The starting design is a 92-residue minibinder that lays two helices against the strands and loops of a bacterial inorganic diphosphatase. Its third helix supplies most of the contacts, running across a patch of target tyrosines with acidic residues on either side, while the second helix sits alongside. All the structures here, and every shift in binding, come from computation rather than experiment.

Target sequence: MKPIKPDSRFAICINNFGYPASLELHKIYRVVPDANAAKDGDVRVIDESGEDYLYPANYFILIGLPRETVRVLNKSFTRKPHMVAA

Starting design: SPERTRRQIEASKRLIAALEQYVAENGASSVSDEAIEFARKLVALLEAGVPIGPLLRSRIALIGYNAEKVALRGPPDSELARAHRRFVVDFS

This is the structural model for those sequences.
């Protein structure tokens, strides 16, 4: 049985200083693959605007997930979310 | 104010020109390309009279972040470094 490779297609926001409207603390964001982002210390995420941008990588914890978990989450992200205010 | 908006447009155009000169001399990167692209979109929005709301302010901060990374690759007294500092001041 092959080991499950981590997949860093998701990231948890742990800092939103400077970007309070586009990033919410402790929210999970989808990571868009960008081969050059790491060279500049960045990660490309789809933020609250629904568009992808380069952000400082240290604003996030990258989440390594099994492929099936990623597939389920990607499917869930394509649905219209229902948010309940705290 | 109309005067603040004019200064913001001018700072953004100066930043674009400085980034383009940097790219001509040093080559492009995703960071410099995004800074130029987003700064151009910012100028278009400001010239159209779009107010700076919270999401646009986050985009402005991202322009500054990308431009800073490029400027730090060169001397602290370069035109790009000066244009970046002017940009930050005029949007603060």
């Amino acid at each position: 049985m092959k080991p499950i490779k981590p997949d860093s297609r998701f990231a948890i926001c742990i800092n939103n200083f400077g970007y309070p409207a586009s990033l919410e603390l402790h929210k999970i964001y989808r990571v868009v693959p960008d081969a050059n982002a790491a060279k500049d210390g960045d990660v490309r995420v789809i933020d609250e605007s629904g568009e992808d941008y380069l952000y400082p990588a240290n604003y996030f914890i990258l989440i390594g997930l099994p492929r099936e978990t990623v597939r389920v989450l990607n499917k869930s992200f394509t649905r219209k979310p229902h948010m309940v205010a705290a | 104010s109309p005067e603040r908006t004019r200064r913001q447009i001018e700072a953004s155009k100066r930043l674009i020109a400085a980034l383009e000169q940097y790219v001509a001399e040093n080559g492009a990167s995703s960071v410099s390309d995004e800074a130029i692209e987003f700064a151009r979109k910012l100028v278009a929005l400001l010239e159209a009279g779009v107010p700076i709301g919270p999401l646009l302010r986050s985009r402005i901060a991202l322009i500054g972040y990308n431009a800073e990374k490029v400027a730090l690759r060169g001397p602290p007294d370069s035109e790009l470094a000066r244009a970046h500092r002017r940009f930050v001041v005029d949007f603060s």

Each candidate is made from, and compared with, the best design so far, which I call the parent sequence. The first edit is Ser58Asp, in the third helix, where the serine rests against target Tyr19. On a quick pass, it seems to help predicted binding greatly. The aspartate keeps that contact and hydrogen-bonds to the backbone of target Ala21 and Ser22, as well as to the Ser22 side chain. A carboxylate probably suits this loop because it can accept several hydrogen bonds at once. The edit is carried forward.

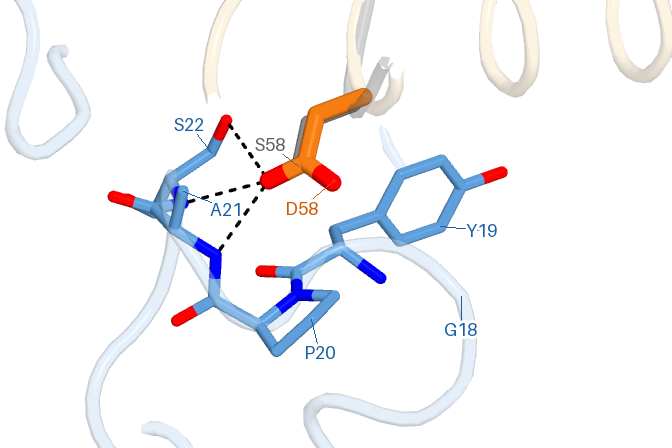
Ser58Asp beside target Tyr19, Ala21 and Ser22, with the old side chain gray, the new one orange and the target's residues blue. The close-ups each come from a single predicted structure, whose polar contacts are dashed; the text follows the consensus of the predictions, so the two can differ.

Arg59Lys changes the neighboring arginine, which leans on target Tyr53 and hydrogen-bonds to it. With this edit, the modelled affinity rises. The lysine still lies against Tyr53, but now hydrogen-bonds to target Ser22 and forms a salt bridge with target Asp47. The shorter side chain seems to place its charge better, and it joins the parent sequence.

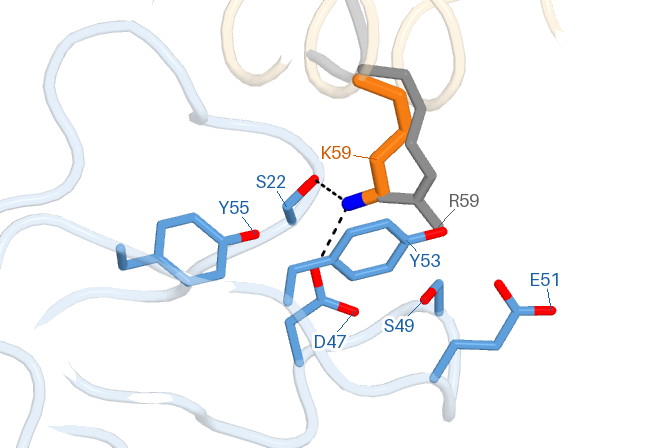
Arg59Lys with target Ser22, Asp47 and Tyr53.

Asp58Val replaces the aspartate bonded to the target's Ala21–Ser22 loop. Predicted binding is sharply reduced, and the binder can no longer be placed with confidence. Valine's side chain makes no hydrogen bonds, and its branching may also crowd the loop. Asp58 stays.

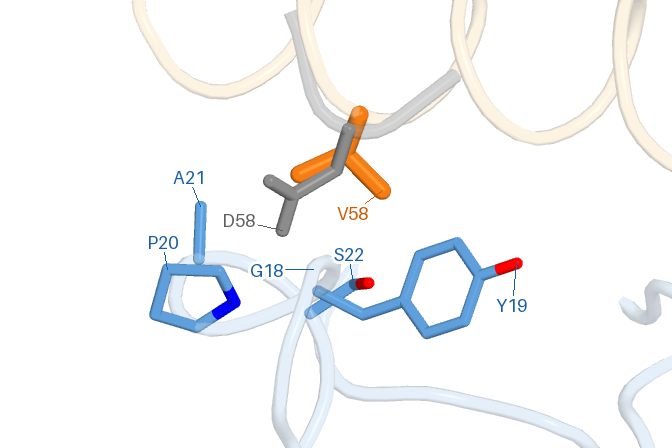
Asp58Val beside the target loop from Gly18 to Ser22.

Phe38Met, in the second helix, alters a ring that sits against target Tyr53. Per the model, binding moves upward. Methionine touches the same tyrosine, and farther off, binder Lys69 gains contact with target Asp40. A flexible side chain may fit the tyrosine more comfortably, though the contacts don't settle the matter. Met38 is kept.

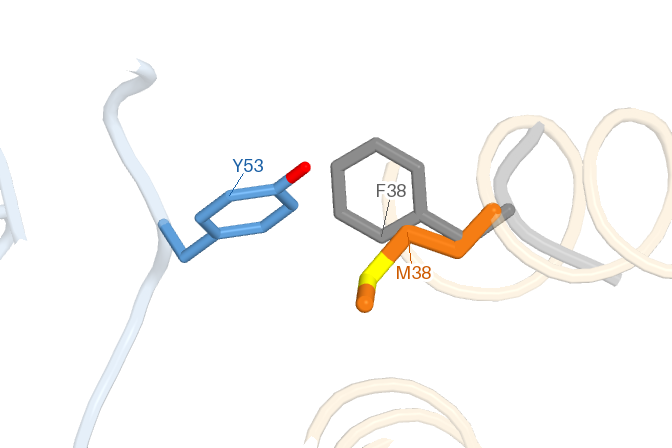
Phe38Met next to target Tyr53.

Lys69Tyr changes a third-helix lysine that pairs with target Asp42 and hydrogen-bonds to the backbone of target Asp40. At first look, it seems to hurt computed binding. The tyrosine touches and hydrogen-bonds to Asp40, but the salt bridge is gone. Binder Tyr65 also loses its hold on Asp42, and binder Arg73 its bridge to Asp40. This acidic patch probably prefers a positive partner, so Lys69 remains.

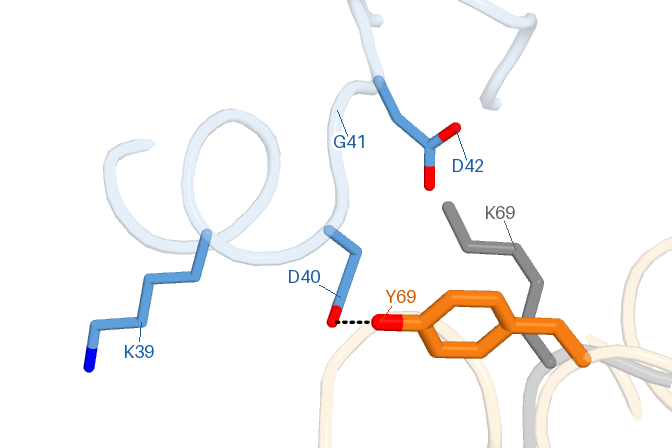
Lys69Tyr with target Asp40, Gly41 and Asp42.

Leu62Phe + Asn66Trp alters the middle of the third helix, where the leucine nestles among target Tyr19, Tyr53 and Tyr55 and the asparagine only grazes target Leu54. With this pair, the expected affinity falls steeply. No reliable arrangement of the complex emerges. The added bulk may keep the helix from seating, but neither edit can be blamed alone, and both are dropped.

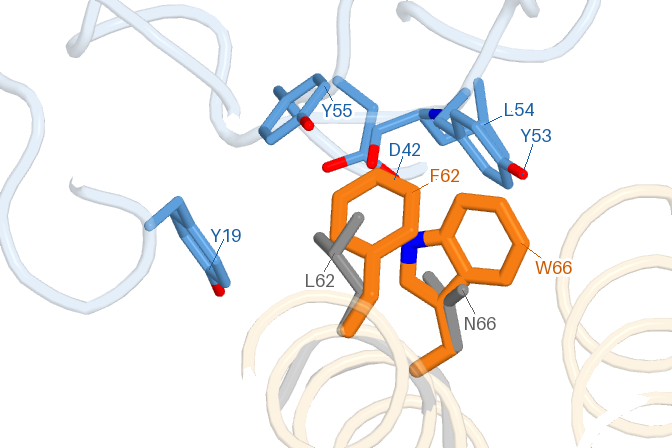
Leu62Phe + Asn66Trp laid onto the parent sequence's pose, near target Tyr19, Tyr53, Leu54 and Tyr55.

Glu34Ser shortens a second-helix glutamate that forms a salt bridge with target Arg44 and meets target Leu54 through packing and a backbone hydrogen bond. Predicted binding is, tentatively, unchanged. Serine keeps only the packing, while binder Lys41 gains a bridge to target Glu51. Either that compensates or the original bridge contributes little. The parent sequence stands.

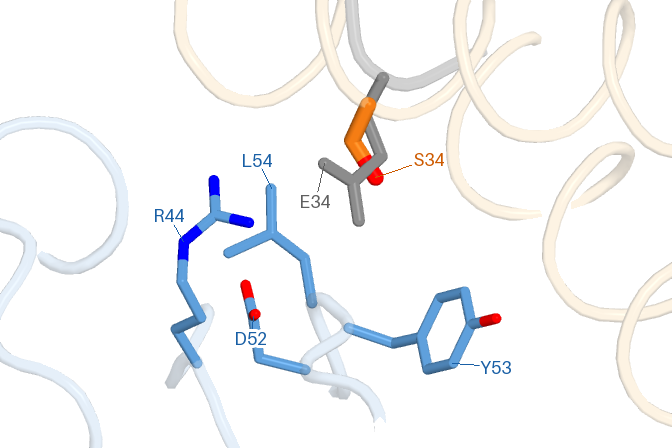
Glu34Ser with target Arg44 and Leu54.

Leu62Arg puts a charge in place of the leucine among target Tyr19, Tyr53 and Tyr55. In the model, binding moves far downward. The arginine hydrogen-bonds to Tyr19 and the backbone of target Leu54, but no longer rests on Tyr53. Those bonds probably cannot repay the cost of burying a charge where a compact nonpolar group fitted. Leu62 is retained.

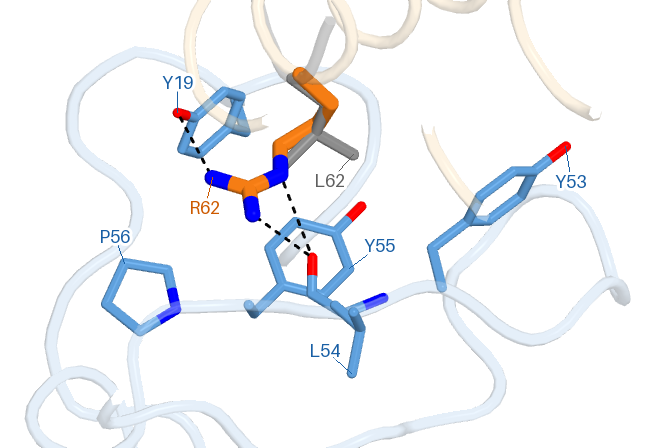
Leu62Arg among target Tyr19, Tyr53, Leu54 and Tyr55.

Tyr65His, a turn further along, changes a tyrosine that contacts target Asp42 and Pro56 and hydrogen-bonds to the former. A quick prediction suggests it is binding-neutral. Histidine keeps only the Pro56 contact, so a ring against the proline may be enough here. The edit is not taken up.

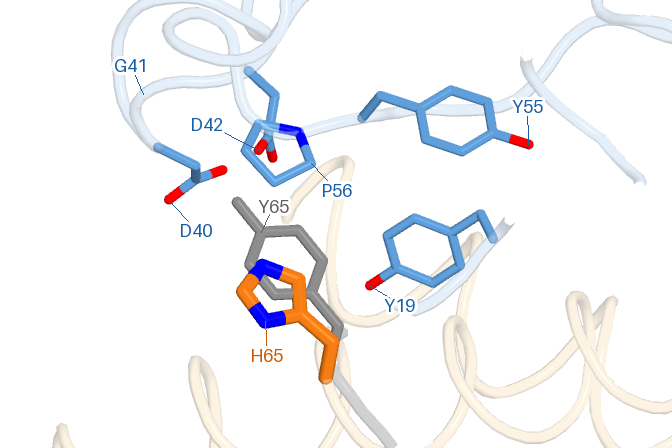
Tyr65His with target Asp42 and Pro56.

Val31Ala + Asn66Leu changes a second-helix valine lying against target Asp40, along with the asparagine that skims target Leu54. With these edits, the computed affinity rises. Both new side chains only brush the target, but binder Ser30 now meets target Asn36 and Ala37, and binder Leu55 reaches target Ser49. The smaller alanine may let its helix settle closer, and both new residues generally favor helices, though their contributions cannot be separated. Both enter the parent sequence.

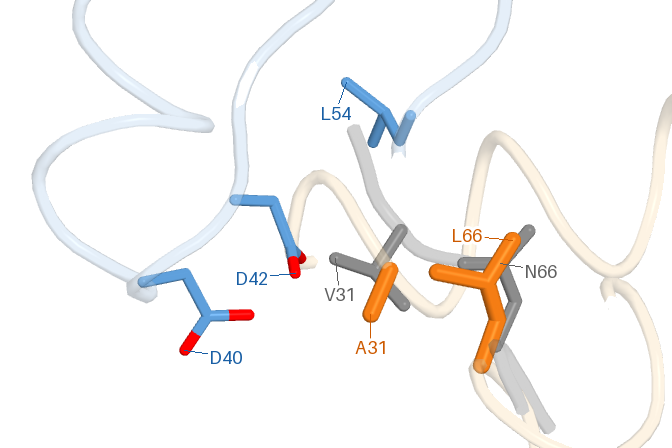
Val31Ala + Asn66Leu with target Asp40, Asp42 and Leu54.

Glu34Gln removes the charge from the glutamate that engages target Arg44 and Leu54. Modelled binding afterward looks unchanged. Glutamine hydrogen-bonds to Arg44, preserves the Leu54 contacts and also touches target Tyr53, suggesting that the charge is dispensable. The parent sequence keeps Glu34.

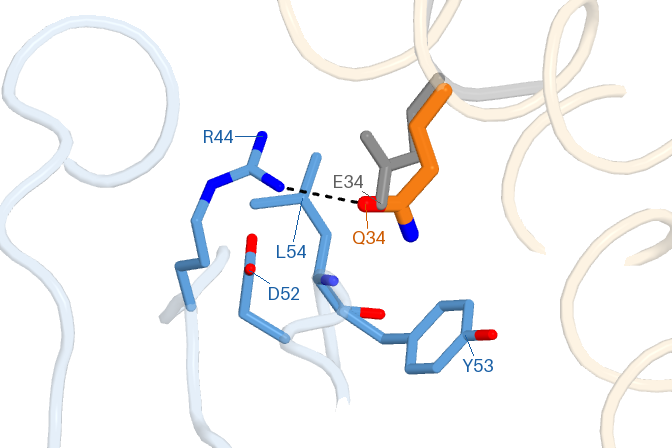
Glu34Gln with target Arg44, Tyr53 and Leu54.

Leu55Met alters a leucine early in the third helix that touches target Ala21 and Ser49. Per the model, binding moves neither up nor down. Methionine additionally reaches target Ser22 and Glu48, but extra contact with these polar residues appears to be worth little. Leu55 stays.

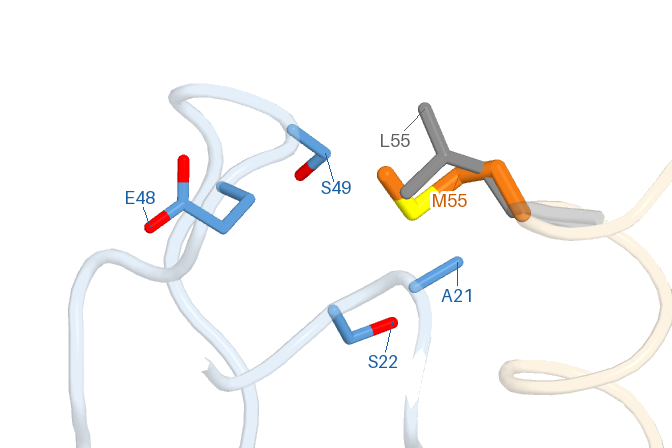
Leu55Met with target Ala21, Ser22, Glu48 and Ser49.

Glu34Trp puts a large ring where the glutamate meets target Arg44 and Leu54. On a quick pass, the prediction seems neutral for binding. Tryptophan spreads over target Arg44, Asp52, Tyr53 and Leu54, perhaps trading polar bonds for packing of similar value. This candidate is set aside.

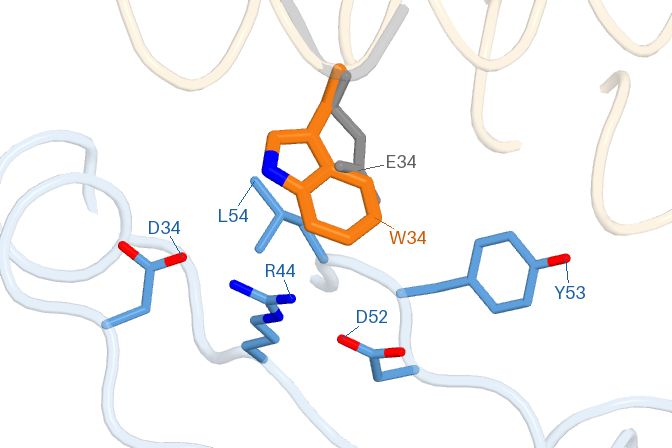
Glu34Trp with target Arg44, Asp52, Tyr53 and Leu54.

Glu34Ser + Leu72Glu changes that same partner of target Arg44, together with a third-helix leucine that has no lasting contact with the target. With both edits, the predicted affinity stays about where it was. Ser34 touches only target Leu54, Glu72 finds no steady partner, and binder Lys69 loses its bridge to target Asp40 while gaining packing against target Asp42. The result is consistent with a tolerant position 34, and neither edit is kept.

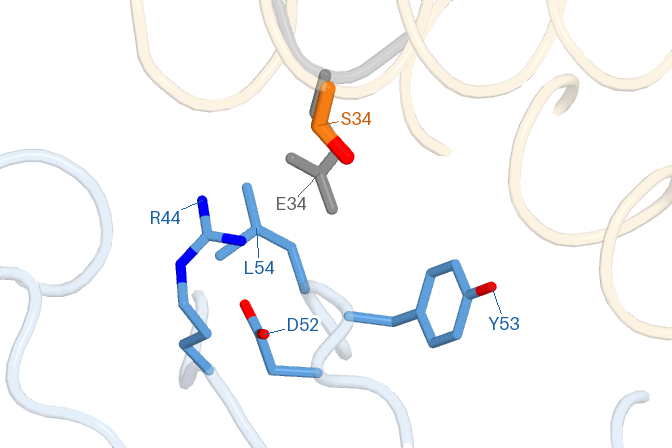
The Glu34Ser edit of this pair, with target Arg44 and Leu54.

Lys59Val replaces the lysine that links target Ser22, Asp47 and Tyr53. Computed binding is greatly reduced. Valine hardly reaches Tyr53 and makes neither polar bond. The whole binder shifts, and its Ser30 comes away from target Asn36 and Ala37. A long, positive side chain here probably helps fix the binder's position, and Lys59 is retained.

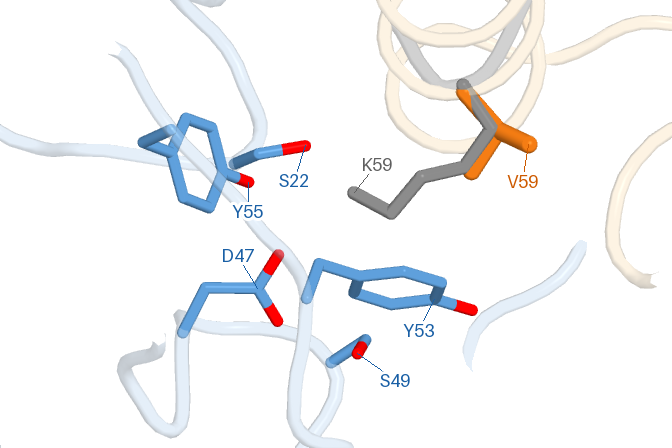
Lys59Val with target Ser22, Asp47 and Tyr53.

Asp58Met swaps out the aspartate that rests on target Tyr19 and bonds to target Ala21 and Ser22. In the model, binding moves downward. Methionine lies along the target loop from Tyr19 to Ser22 without hydrogen-bonding to it, and binder Lys59 loses its own bond to Ser22. Flexible packing may explain why it costs less than valine did, but it seems a poor substitute for the carboxylate. Asp58 remains.

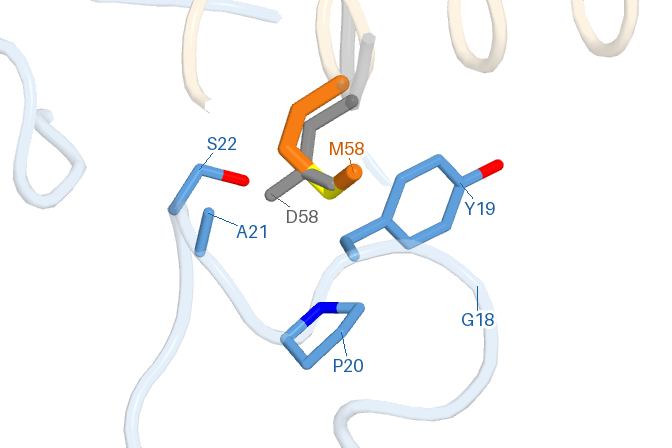
Asp58Met beside target Tyr19, Pro20, Ala21 and Ser22.

Gly64Ala adds a methyl group to a third-helix glycine that makes no consistent target contact. At first look, predicted binding seems unaffected. The alanine does not engage the target either, and any stabilization of the helix fails to show in the result. The edit is left out.

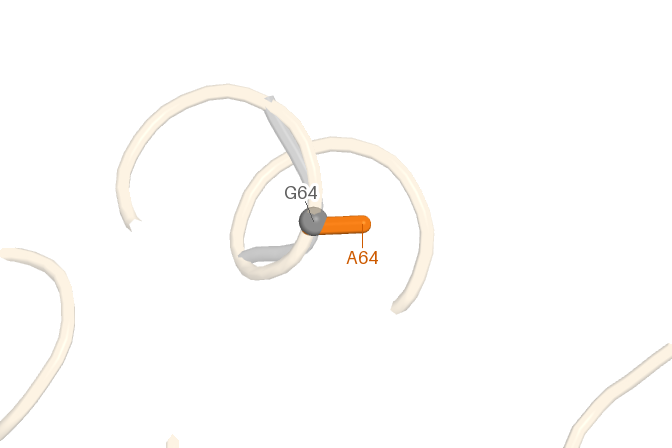
Gly64Ala, with no target residue near enough to be drawn.

The best design overall carries Val31Ala + Phe38Met + Ser58Asp + Arg59Lys + Asn66Leu. It is predicted to bind far better than the starting design, and its interface is modelled with confidence.

Final design: SPERTRRQIEASKRLIAALEQYVAENGASSASDEAIEMARKLVALLEAGVPIGPLLRDKIALIGYLAEKVALRGPPDSELARAHRRFVVDFS

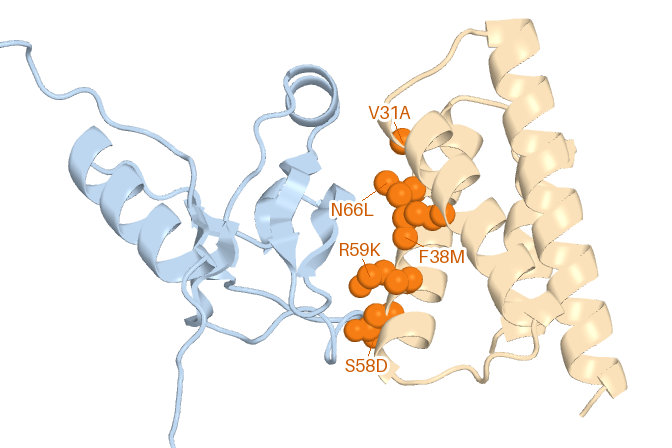
The whole final complex, with the target pale blue, the binder pale orange and the side chains that differ from the start as orange spheres.

For this target, the predictions favor an interface carried by binder positions 58, 59 and 62. They call for an aspartate at 58 to accept hydrogen bonds from the target's Ala21–Ser22 loop, a lysine at 59 to reach target Ser22 and Asp47, and a leucine at 62 to sit among the target's tyrosines. Support comes from a lysine at 69 facing target Asp40 and Asp42, a methionine at 38 against target Tyr53, and the binder's Ala31 and Leu66 taken together. Binder positions 34, 55, 64, 65 and 72 tolerate the edits tried, with 34 accepting very different sizes.

The predictions disfavor nonpolar replacements at 58 or 59, a buried charge at 62, large rings at 62 and 66 together, and trading the charge at 69 for a tyrosine. They reward matching each side chain to the chemistry of its patch more than simply adding contacts.